# Shaping a minibinder for a DUF6932 family protein

The surface in question, on a DUF6932 family protein from *Phascolarctobacterium succinatutens*, is built mostly from helices, with some strand and loop. It mixes hydrophobic side chains with polar and charged ones.

Target sequence: MNLLFNEIGNLPPERYEMTFNEAKTFFVDAFPDSETRLENWNCFIEYVKNLITLGINDMQIWIDGSFVTDKINPNDIDCVLYISVKLLNSLNKQQRSILSNVLVPQKRETHELIKQAFHTDPYLLLDVKDCPEHLNYHEIVKMKEYWEGWWGHDRQGNAKGYIILSVKGGRRQ

Starting minibinder, 67 residues: PFEYVLKFLQSLYQIANSSGNSSRSEAIRKVVKLLKKAKKKSSDDDDDDDDDDDFSFFFFIFFFRPR

Computed backbone of the complex, before any changes:
């Protein structure tokens, strides 16, 4: 895969499915002068391992923000965790408590602590394909469309790309 | 699951502490407190409300965080 940033520093407007090794190559190893990218990546990898160990053994992780631009020193890794409703509903009480209060918290002050600890700014997006009878099915599908549109453009409205990583069977792909 | 998450946080704490990053090490310490509180909360048999937990979990993880 040959990735080139455009004139404003964005990826061309595509959804780039890649392996974790490819992402490290393109966004960490390719930036030898960066003071932040290796640490951000290593912290993000530990965050992903914590999710897997907790029981999130299948998911997509969409990565956006300055990490997937030509910025030399991004502060963190912005990501969306795209996880099936069936998987989330299969978690026991302890797993749900740790997920919702610690790893993907809703409270702003707690979210800032996770960002400082893991250099990762995560959002959860429900995948409802395996639960079409879900009470909020249509609202969740619309939220996915919102995220896809949001991540296809930067804050100035310029089209941009983002990357997609996968965990399958508890293994980072 | 609690023990593995705690182990990872303690590892990150050692790295942050040895590099002198006091703001990160303090944040990790606070996350460890949240983890212990979350474990304690999940083991409380008197307040086991599975329907509310599932409903709350769904709605909290569905909403966007303000920027």
């Amino acid at each position: 895969m040959n990735l080139l940033f455009n004139e404003i520093g964005n990826l061309p407007p595509e959804r780039y499915e890649m392996t974790f090794n490819e992402a490290k190559t393109f966004f960490v190893d390719a930036f030898p002068d960066s003071e932040t990218r290796l640490e951000n990546w290593n912290c993000f990898i530990e965050y992903v391992k914590n999710l897997i160990t907790l029981g999130i053994n299948d998911m997509q992780i969409w990565i956006d923000g300055s990490f997937v631009t030509d910025k030399i020193n991004p502060n963190d890794i912005d990501c969306v965790l795209y996880i099936s409703v069936k998987l989330l509903n299969s978690l026991n009480k302890q797993q749900r408590s740790i997920l919702s209060n610690v790893l993907v918290p809703q409270k702003r002050e707690t979210h800032e602590l996770i960002k400082q600890a893991f250099h990762t700014d995560p959002y959860l997006l429900l995948d409802v394909k395996d639960c079409p009878e879900h009470l909020n099915y249509h609202e969740i599908v619309k939220m996915k469309e919102y995220w896809e549109g949001w991540w296809g453009h930067d804050r100035q409205g310029n089209a941009k790309g983002y990357i997609i990583l996968s965990v399958k069977g508890g293994r980072r792909q | 699951p609690f023990e593995y998450v705690l182990k990872f946080l303690q590892s990150l704490y050692q790295i942050a502490n040895s590099s002198g990053n006091s703001s990160r090490s303090e944040a990790i310490r606070k996350v460890v407190k949240l983890l212990k509180k979350a474990k304690k909360k999940s083991s409380d048999d008197d307040d086991d409300d599975d329907d509310d937990d599932d409903f709350s979990f769904f709605f909290f993880i569905f909403f966007f965080r303000p920027r």

All structures and binding effects here are computed, and only experiments could confirm them. Each round mutates the parent, the best design so far.

## R65Y

The starting binder has no reliable placement on the target, so its loop residue Arg65 has no assignable partners. Does R65Y retain less predicted affinity than the parent? No, about the same. Trading charge for an aromatic ring leaves the placement uncertain, and Arg65 stays.

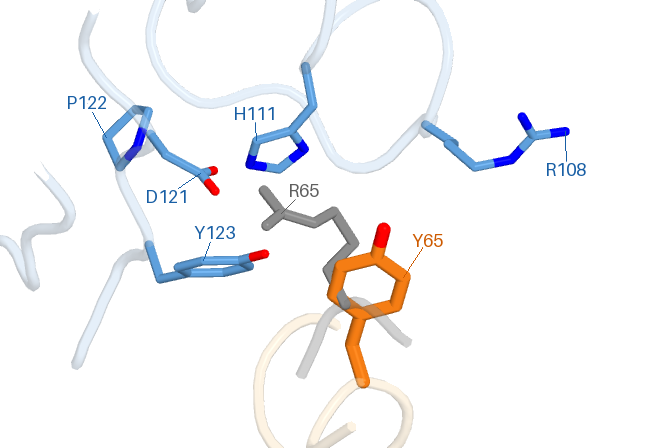
R65Y, with the old side chain gray, the new one orange, and target residues including His111 and Tyr123 blue. In every panel, a dashed line is a polar contact in that particular model; some don't hold up in repeat predictions, and the text doesn't count them.

## F2H

The partners of Phe2, in binder helix 1, are equally unknown. Would you estimate that F2H strengthens, weakens or preserves binding? Weakens, by this estimate. Histidine is more polar, which may matter, but neither design docks clearly enough to tell.

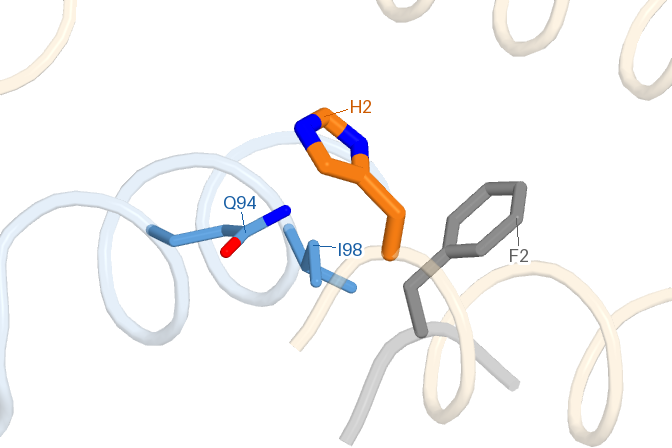
F2H beside target Gln94 and Ile98.

## V5K

Binder Val5, on the same helix, also lacks defined contacts. Is predicted binding lower or higher after V5K? Lower. The placement remains unresolved; perhaps a long, charged side chain substitutes poorly for a compact hydrophobic one.

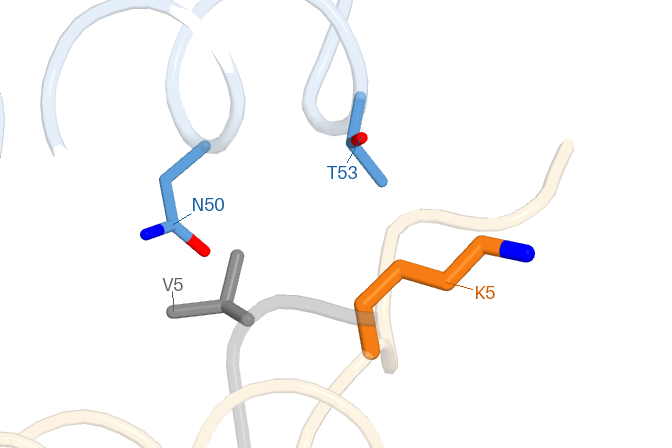
V5K beside target Asn50 and Thr53.

## R24W

Arg24 sits in binder helix 2, its partners uncertain. Is modelled binding better after R24W, or not? It's worse. No dependable contacts explain why, and the starting design remains the parent.

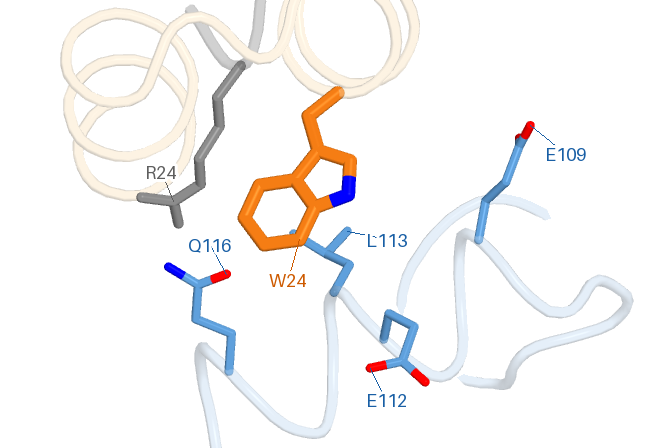
R24W near target Glu109, Glu112, Leu113 and Gln116, with the parent overlaid on the new pose.

## D50E/F62M

Neither Asp50 nor Phe62, in binder helix 3, has an established partner. Does predicted binding rise after D50E/F62M? Yes, it rises, and this becomes the parent.

The binder now has a credible placement, yet its Glu50 makes no lasting contact and its Met62 only grazes target Met143. Those contacts hardly explain the gain, and neither mutation can be credited alone.

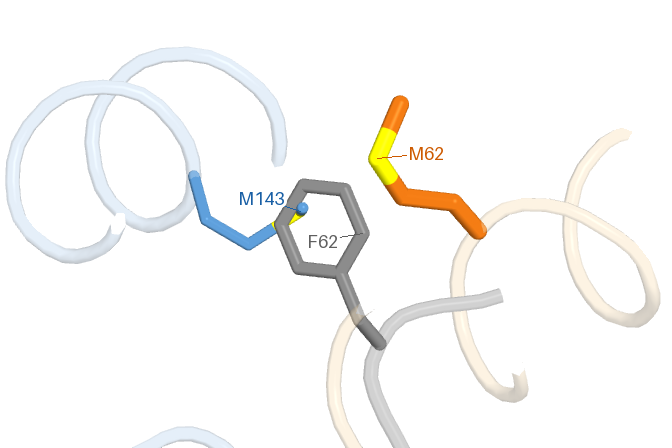
F62M near target Met143, with the previous parent overlaid on the new pose.

## F55D

Binder Phe55, in helix 3, has no consistent contact with the target. Does F55D retain less predicted affinity than the parent? Yes, less. The placement becomes uncertain again. No direct contact explains this, though a marginal interface may be easy to unsettle.

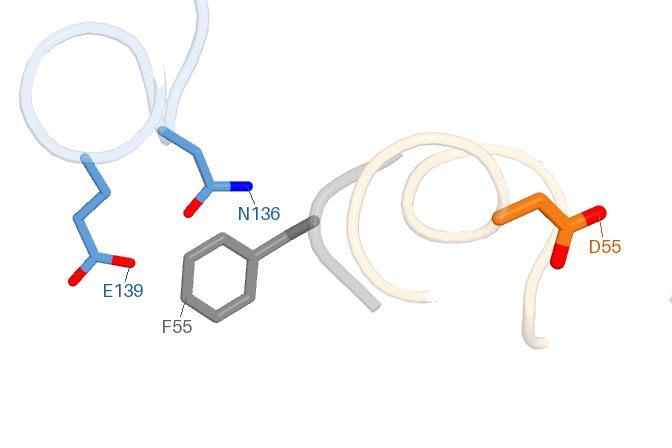
F55D overlaid on the parent's pose, near target Asn136 and Glu139.

## A27P

Ala27, in binder helix 2, rests against target Gln116 and Ala117. What is your estimate: does A27P strengthen, weaken or preserve binding? It weakens it greatly, by this estimate. The variant no longer docks reliably. Proline lacks the backbone hydrogen-bond donor a helix needs, so it probably distorts this contact surface.

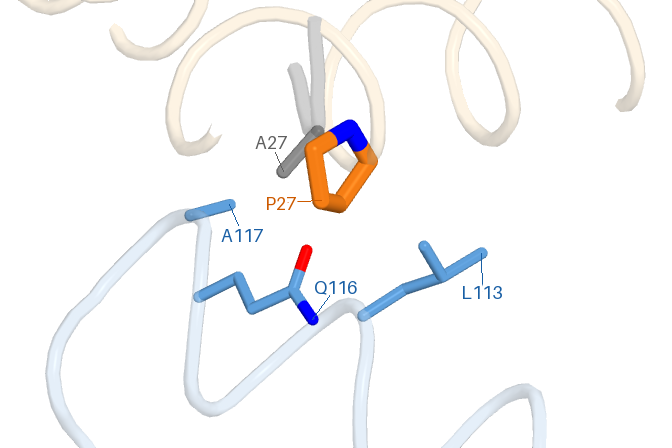
A27P overlaid on the parent's pose, near target Leu113, Gln116 and Ala117.

## I61A

Binder Ile61, in helix 3, leans on target Leu124. Is computed binding lower or higher after I61A? Lower. The placement turns doubtful, plausibly because alanine is too short to maintain that hydrophobic contact.

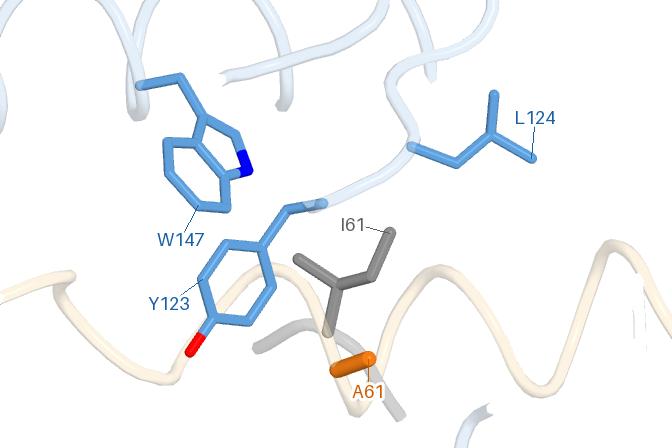
I61A beside target Tyr123, Leu124 and Trp147.

## L34G

Leu34, in binder helix 2, meets target Thr110. Is predicted binding better after L34G, or not? It's far worse. No clear binding arrangement survives. Glycine removes the side chain and tends to loosen helices, and both effects probably contribute.

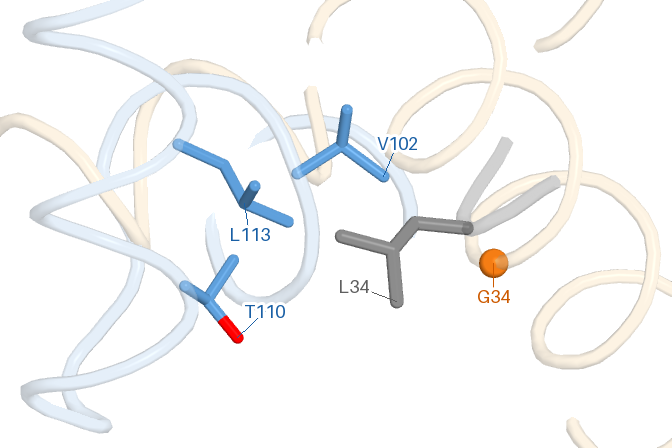
L34G overlaid on the parent's pose, near target Val102, Thr110 and Leu113.

## L12Y

Binder Leu12, in helix 1, lies against target Glu46 and Phe118. Does modelled binding rise after L12Y? Yes, it rises, and the mutation joins D50E/F62M in the parent.

Tyr12 keeps both contacts and adds a hydrogen bond to the backbone of target Ala117. The binder shifts: its Arg24 loses a hydrogen bond to that same backbone, and its Phe8 moves from target Asn50 to Thr53. Tyrosine probably suits this partly polar site by offering both a ring for packing and a hydroxyl for bonding.

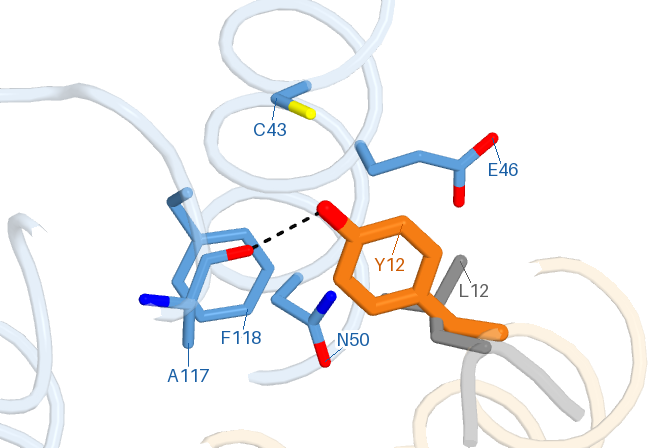
L12Y among target residues including Glu46, Ala117 and Phe118.

## F8R

One helical turn away, binder Phe8 touches target Lys49 and Thr53. Does F8R retain less predicted affinity than the parent? No, it holds much more, and becomes the new parent.

Arg8 lies along target Glu46, Lys49 and Asn50, forming a salt bridge with Glu46 and a hydrogen bond to Thr53. Phenylalanine can make neither bond, and their benefit apparently outweighs the like charge of nearby Lys49. Elsewhere, binder Phe55 and the backbone of Asp52 engage target Arg96, while binder Tyr4 leaves target Thr53.

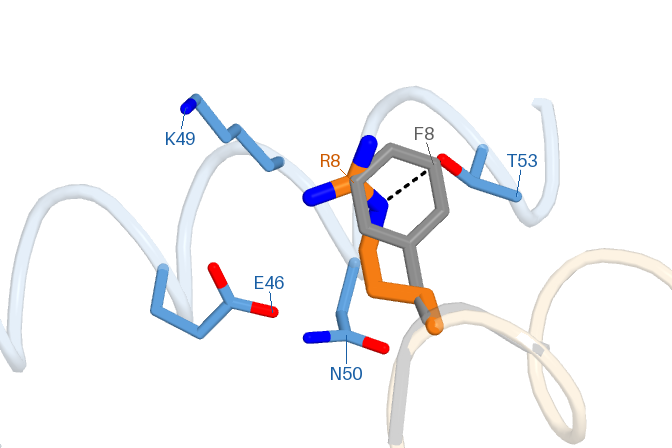
F8R among target Glu46, Lys49, Asn50 and Thr53.

## F59S

Phe59, in binder helix 3, covers target Leu126 and Ile140. Would you expect F59S to strengthen, weaken or preserve binding? It preserves it, by this estimate, and the parent stands.

Ser59 finds no stable partner. The binder shifts, losing contacts with target Arg96, Ser100 and Trp150, but its Phe64 reaches target Trp147, which may compensate.

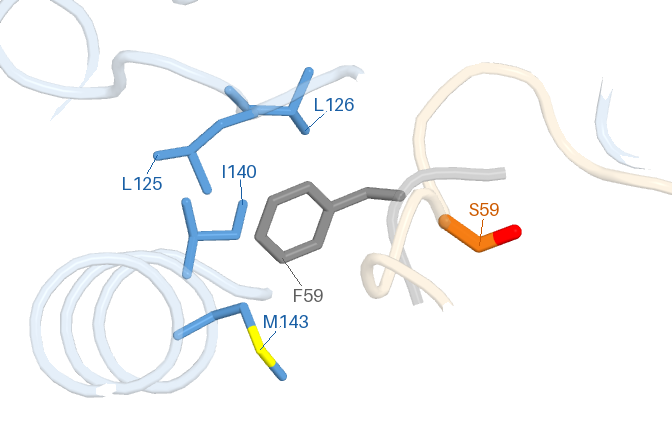
F59S beside target Leu125, Leu126, Ile140 and Met143.

## F55D/F59S

In this parent, Phe55 touches target Leu88 and Arg96, and Phe59 touches target Leu126 and Ile140. Is predicted binding lower or higher after F55D/F59S? Neither; it is essentially the same, so the pair is not kept.

Neither new side chain holds a contact. As the binder repositions, its Phe60 meets target Gln106 and its Ile61 meets target Leu124 and Leu126, suggesting that helix 3 has alternative ways to pack.

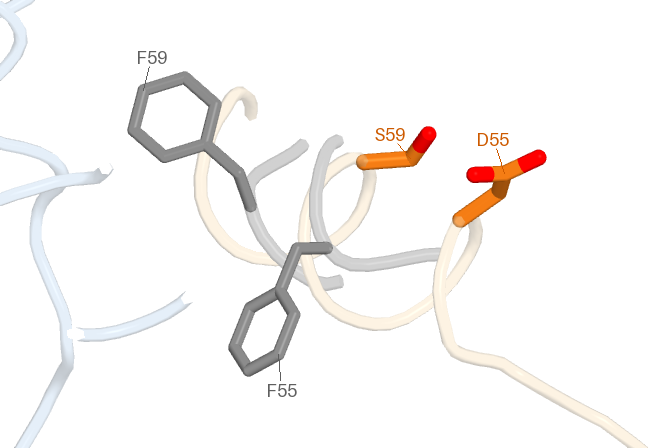
F55D/F59S with the parent overlaid on the new pose and no target residue close enough to draw.

## F55D

Consider binder Phe55 alone, now resting on target Leu88 and Arg96. Is computed binding better after F55D, or not? Not better; about unchanged, and the parent stays.

Asp55 touches target His134, while binder Phe58 and Ile61 pick up target Leu126 and Leu124, respectively. This mutation hurt earlier; perhaps binder Arg8 and Tyr12 now anchor the complex well enough to absorb it.

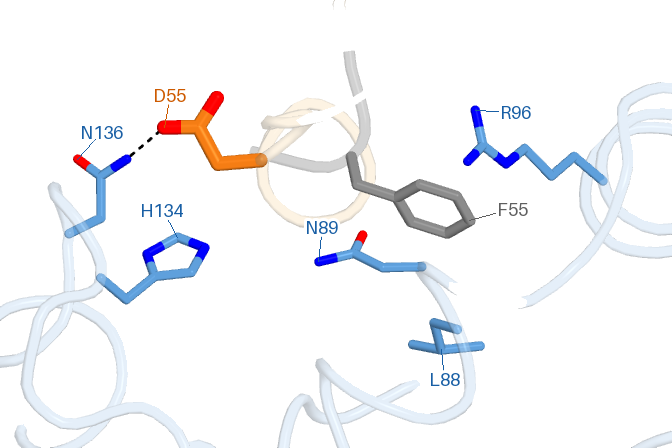
F55D among target residues including Leu88, Arg96 and His134.

## S23T/V31L

In binder helix 2, Ser23 has no regular partner and Val31 touches target Leu113. Does predicted binding rise after S23T/V31L? No, it stays flat, and neither mutation is kept.

Thr23 reaches target Gln116 and Leu31 adds target Ile114. Losses elsewhere may offset this, including the contacts of binder Asn21 with target Glu39 and binder Ile28 with target Ala117.

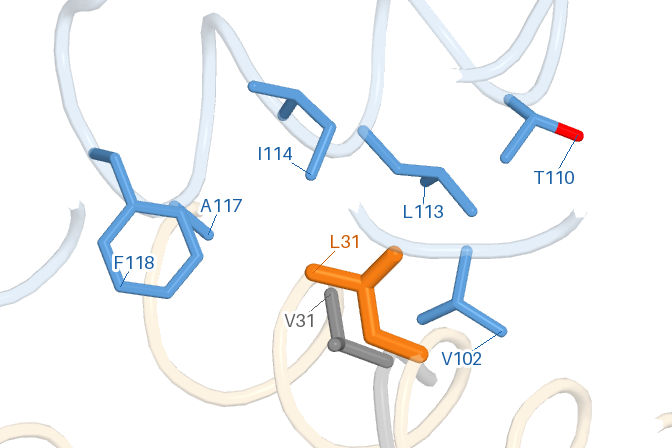
V31L among target residues including Leu113 and Ile114.

## I28F

Binder Ile28, also in helix 2, sits against target Ala117. Does I28F retain less predicted affinity than the parent? Yes, far less.

Phe28 touches both Ala117 and Phe118 of the target. However, binder Tyr12 trades its hydrogen bond to target Ala117 for one to Glu46, and binder Arg8 loses its packing against that glutamate. The bulky ring probably disturbs the arrangement those two residues favor.

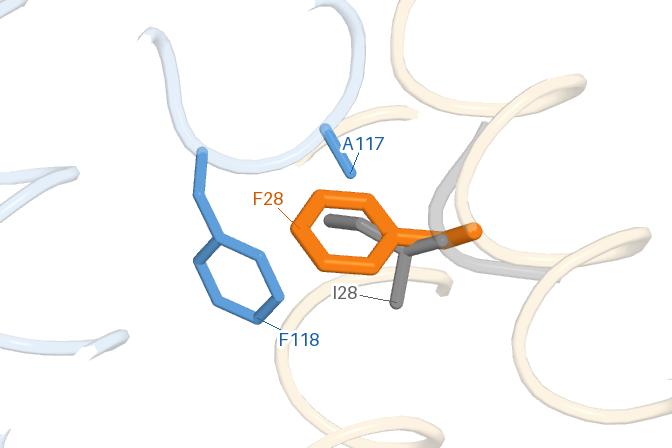
I28F beside target Ala117 and Phe118.

## L35T/F55D

Binder Leu35, in helix 2, contacts target Ile98, and binder Phe55 contacts target Leu88 and Arg96. Does L35T/F55D strengthen, weaken or preserve binding? Preserves it, by this estimate, leaving the parent in place.

Thr35 still reaches Ile98, perhaps through its methyl group, while Asp55 has no persistent partner. New contacts from binder Leu9, Lys39 and Ser42 may make up the difference.

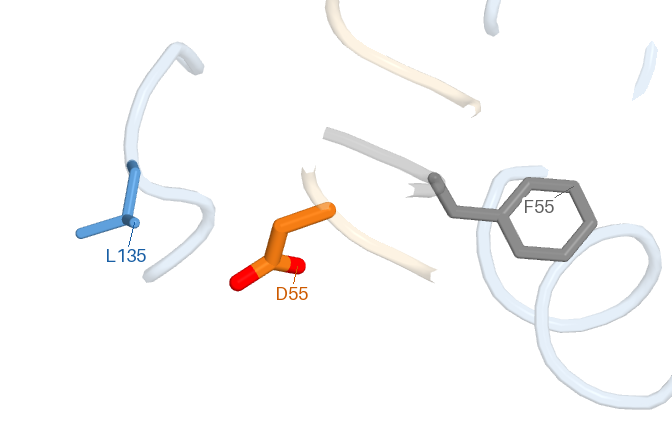
F55D near target Leu135, with the parent overlaid on the new pose.

## V31L/F60R

Binder Val31 meets target Leu113, while Phe60, in binder helix 3, meets target Glu139. Is modelled binding lower or higher after V31L/F60R? Neither; it is much the same, and the parent stays.

Leu31 again adds target Ile114, and Arg60 touches target Gln106. Binder Asn21 and Ile28 again lose contacts, hinting that the larger leucine gains packing at their expense.

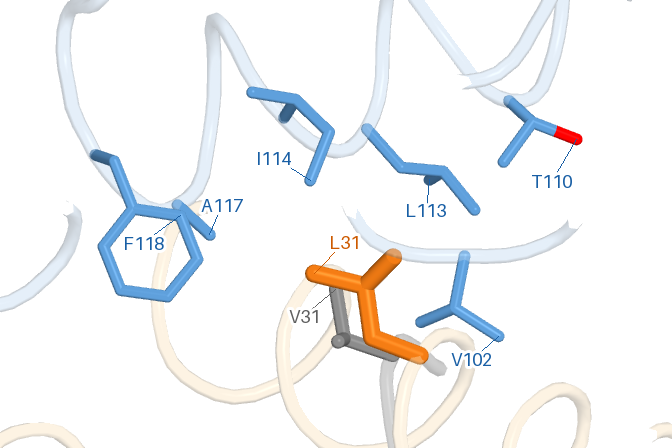
V31L near target Thr110, Leu113, Ile114 and their neighbors.

## F60R

Take binder Phe60 by itself, lying against target Glu139. Is predicted binding better after F60R, or not? Not better; essentially unchanged, so it is not adopted.

Arg60 settles against target Gln106 and forms no salt bridge with Glu139. Binder Met62 gains target Met143 while contacts with target Arg96 lapse, apparently an even trade.

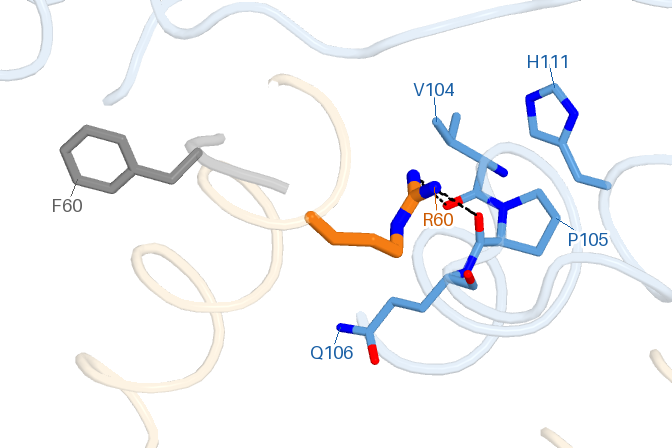
F60R near target Gln106 and His111, with the parent overlaid on the new pose.

## The design with F8R/L12Y/D50E/F62M

The best design overall carries these four mutations. It has a confidently modelled interface and is predicted to bind far better than the start.

Final sequence: PFEYVLKRLQSYYQIANSSGNSSRSEAIRKVVKLLKKAKKKSSDDDDDDEDDDDFSFFFFIMFFRPR

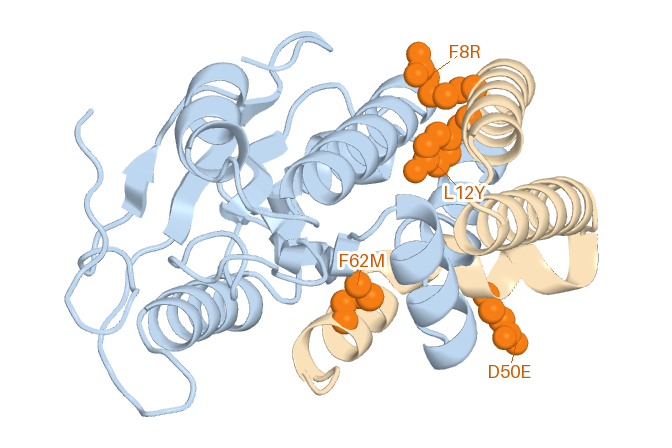
The final complex, with the target pale blue, the binder pale orange and the mutated side chains as orange spheres.

What, then, does this target want? The predictions favor side chains on binder helix 1 that both pack and make polar bonds: arginine at 8 for target Glu46 and Thr53, and tyrosine at 12 for target Phe118 and the Ala117 backbone. They also favor keeping binder Phe2 and Val5 hydrophobic; in the final model, their partners include target Ile98 and Leu54, respectively.

Along target Thr110 to Ala117, the predictions favor an intact binder helix 2, with alanine at 27, isoleucine at 28 and leucine at 34. In binder helix 3, they support Glu50 and Met62 as a pair and prefer isoleucine to alanine at 61, while positions 55, 59 and 60 tolerate polar replacements once Arg8 and Tyr12 are present.

What the predictions warn against most is proline at binder position 27, glycine at 34 and a bulky ring at 28, even though that ring touches more of the target.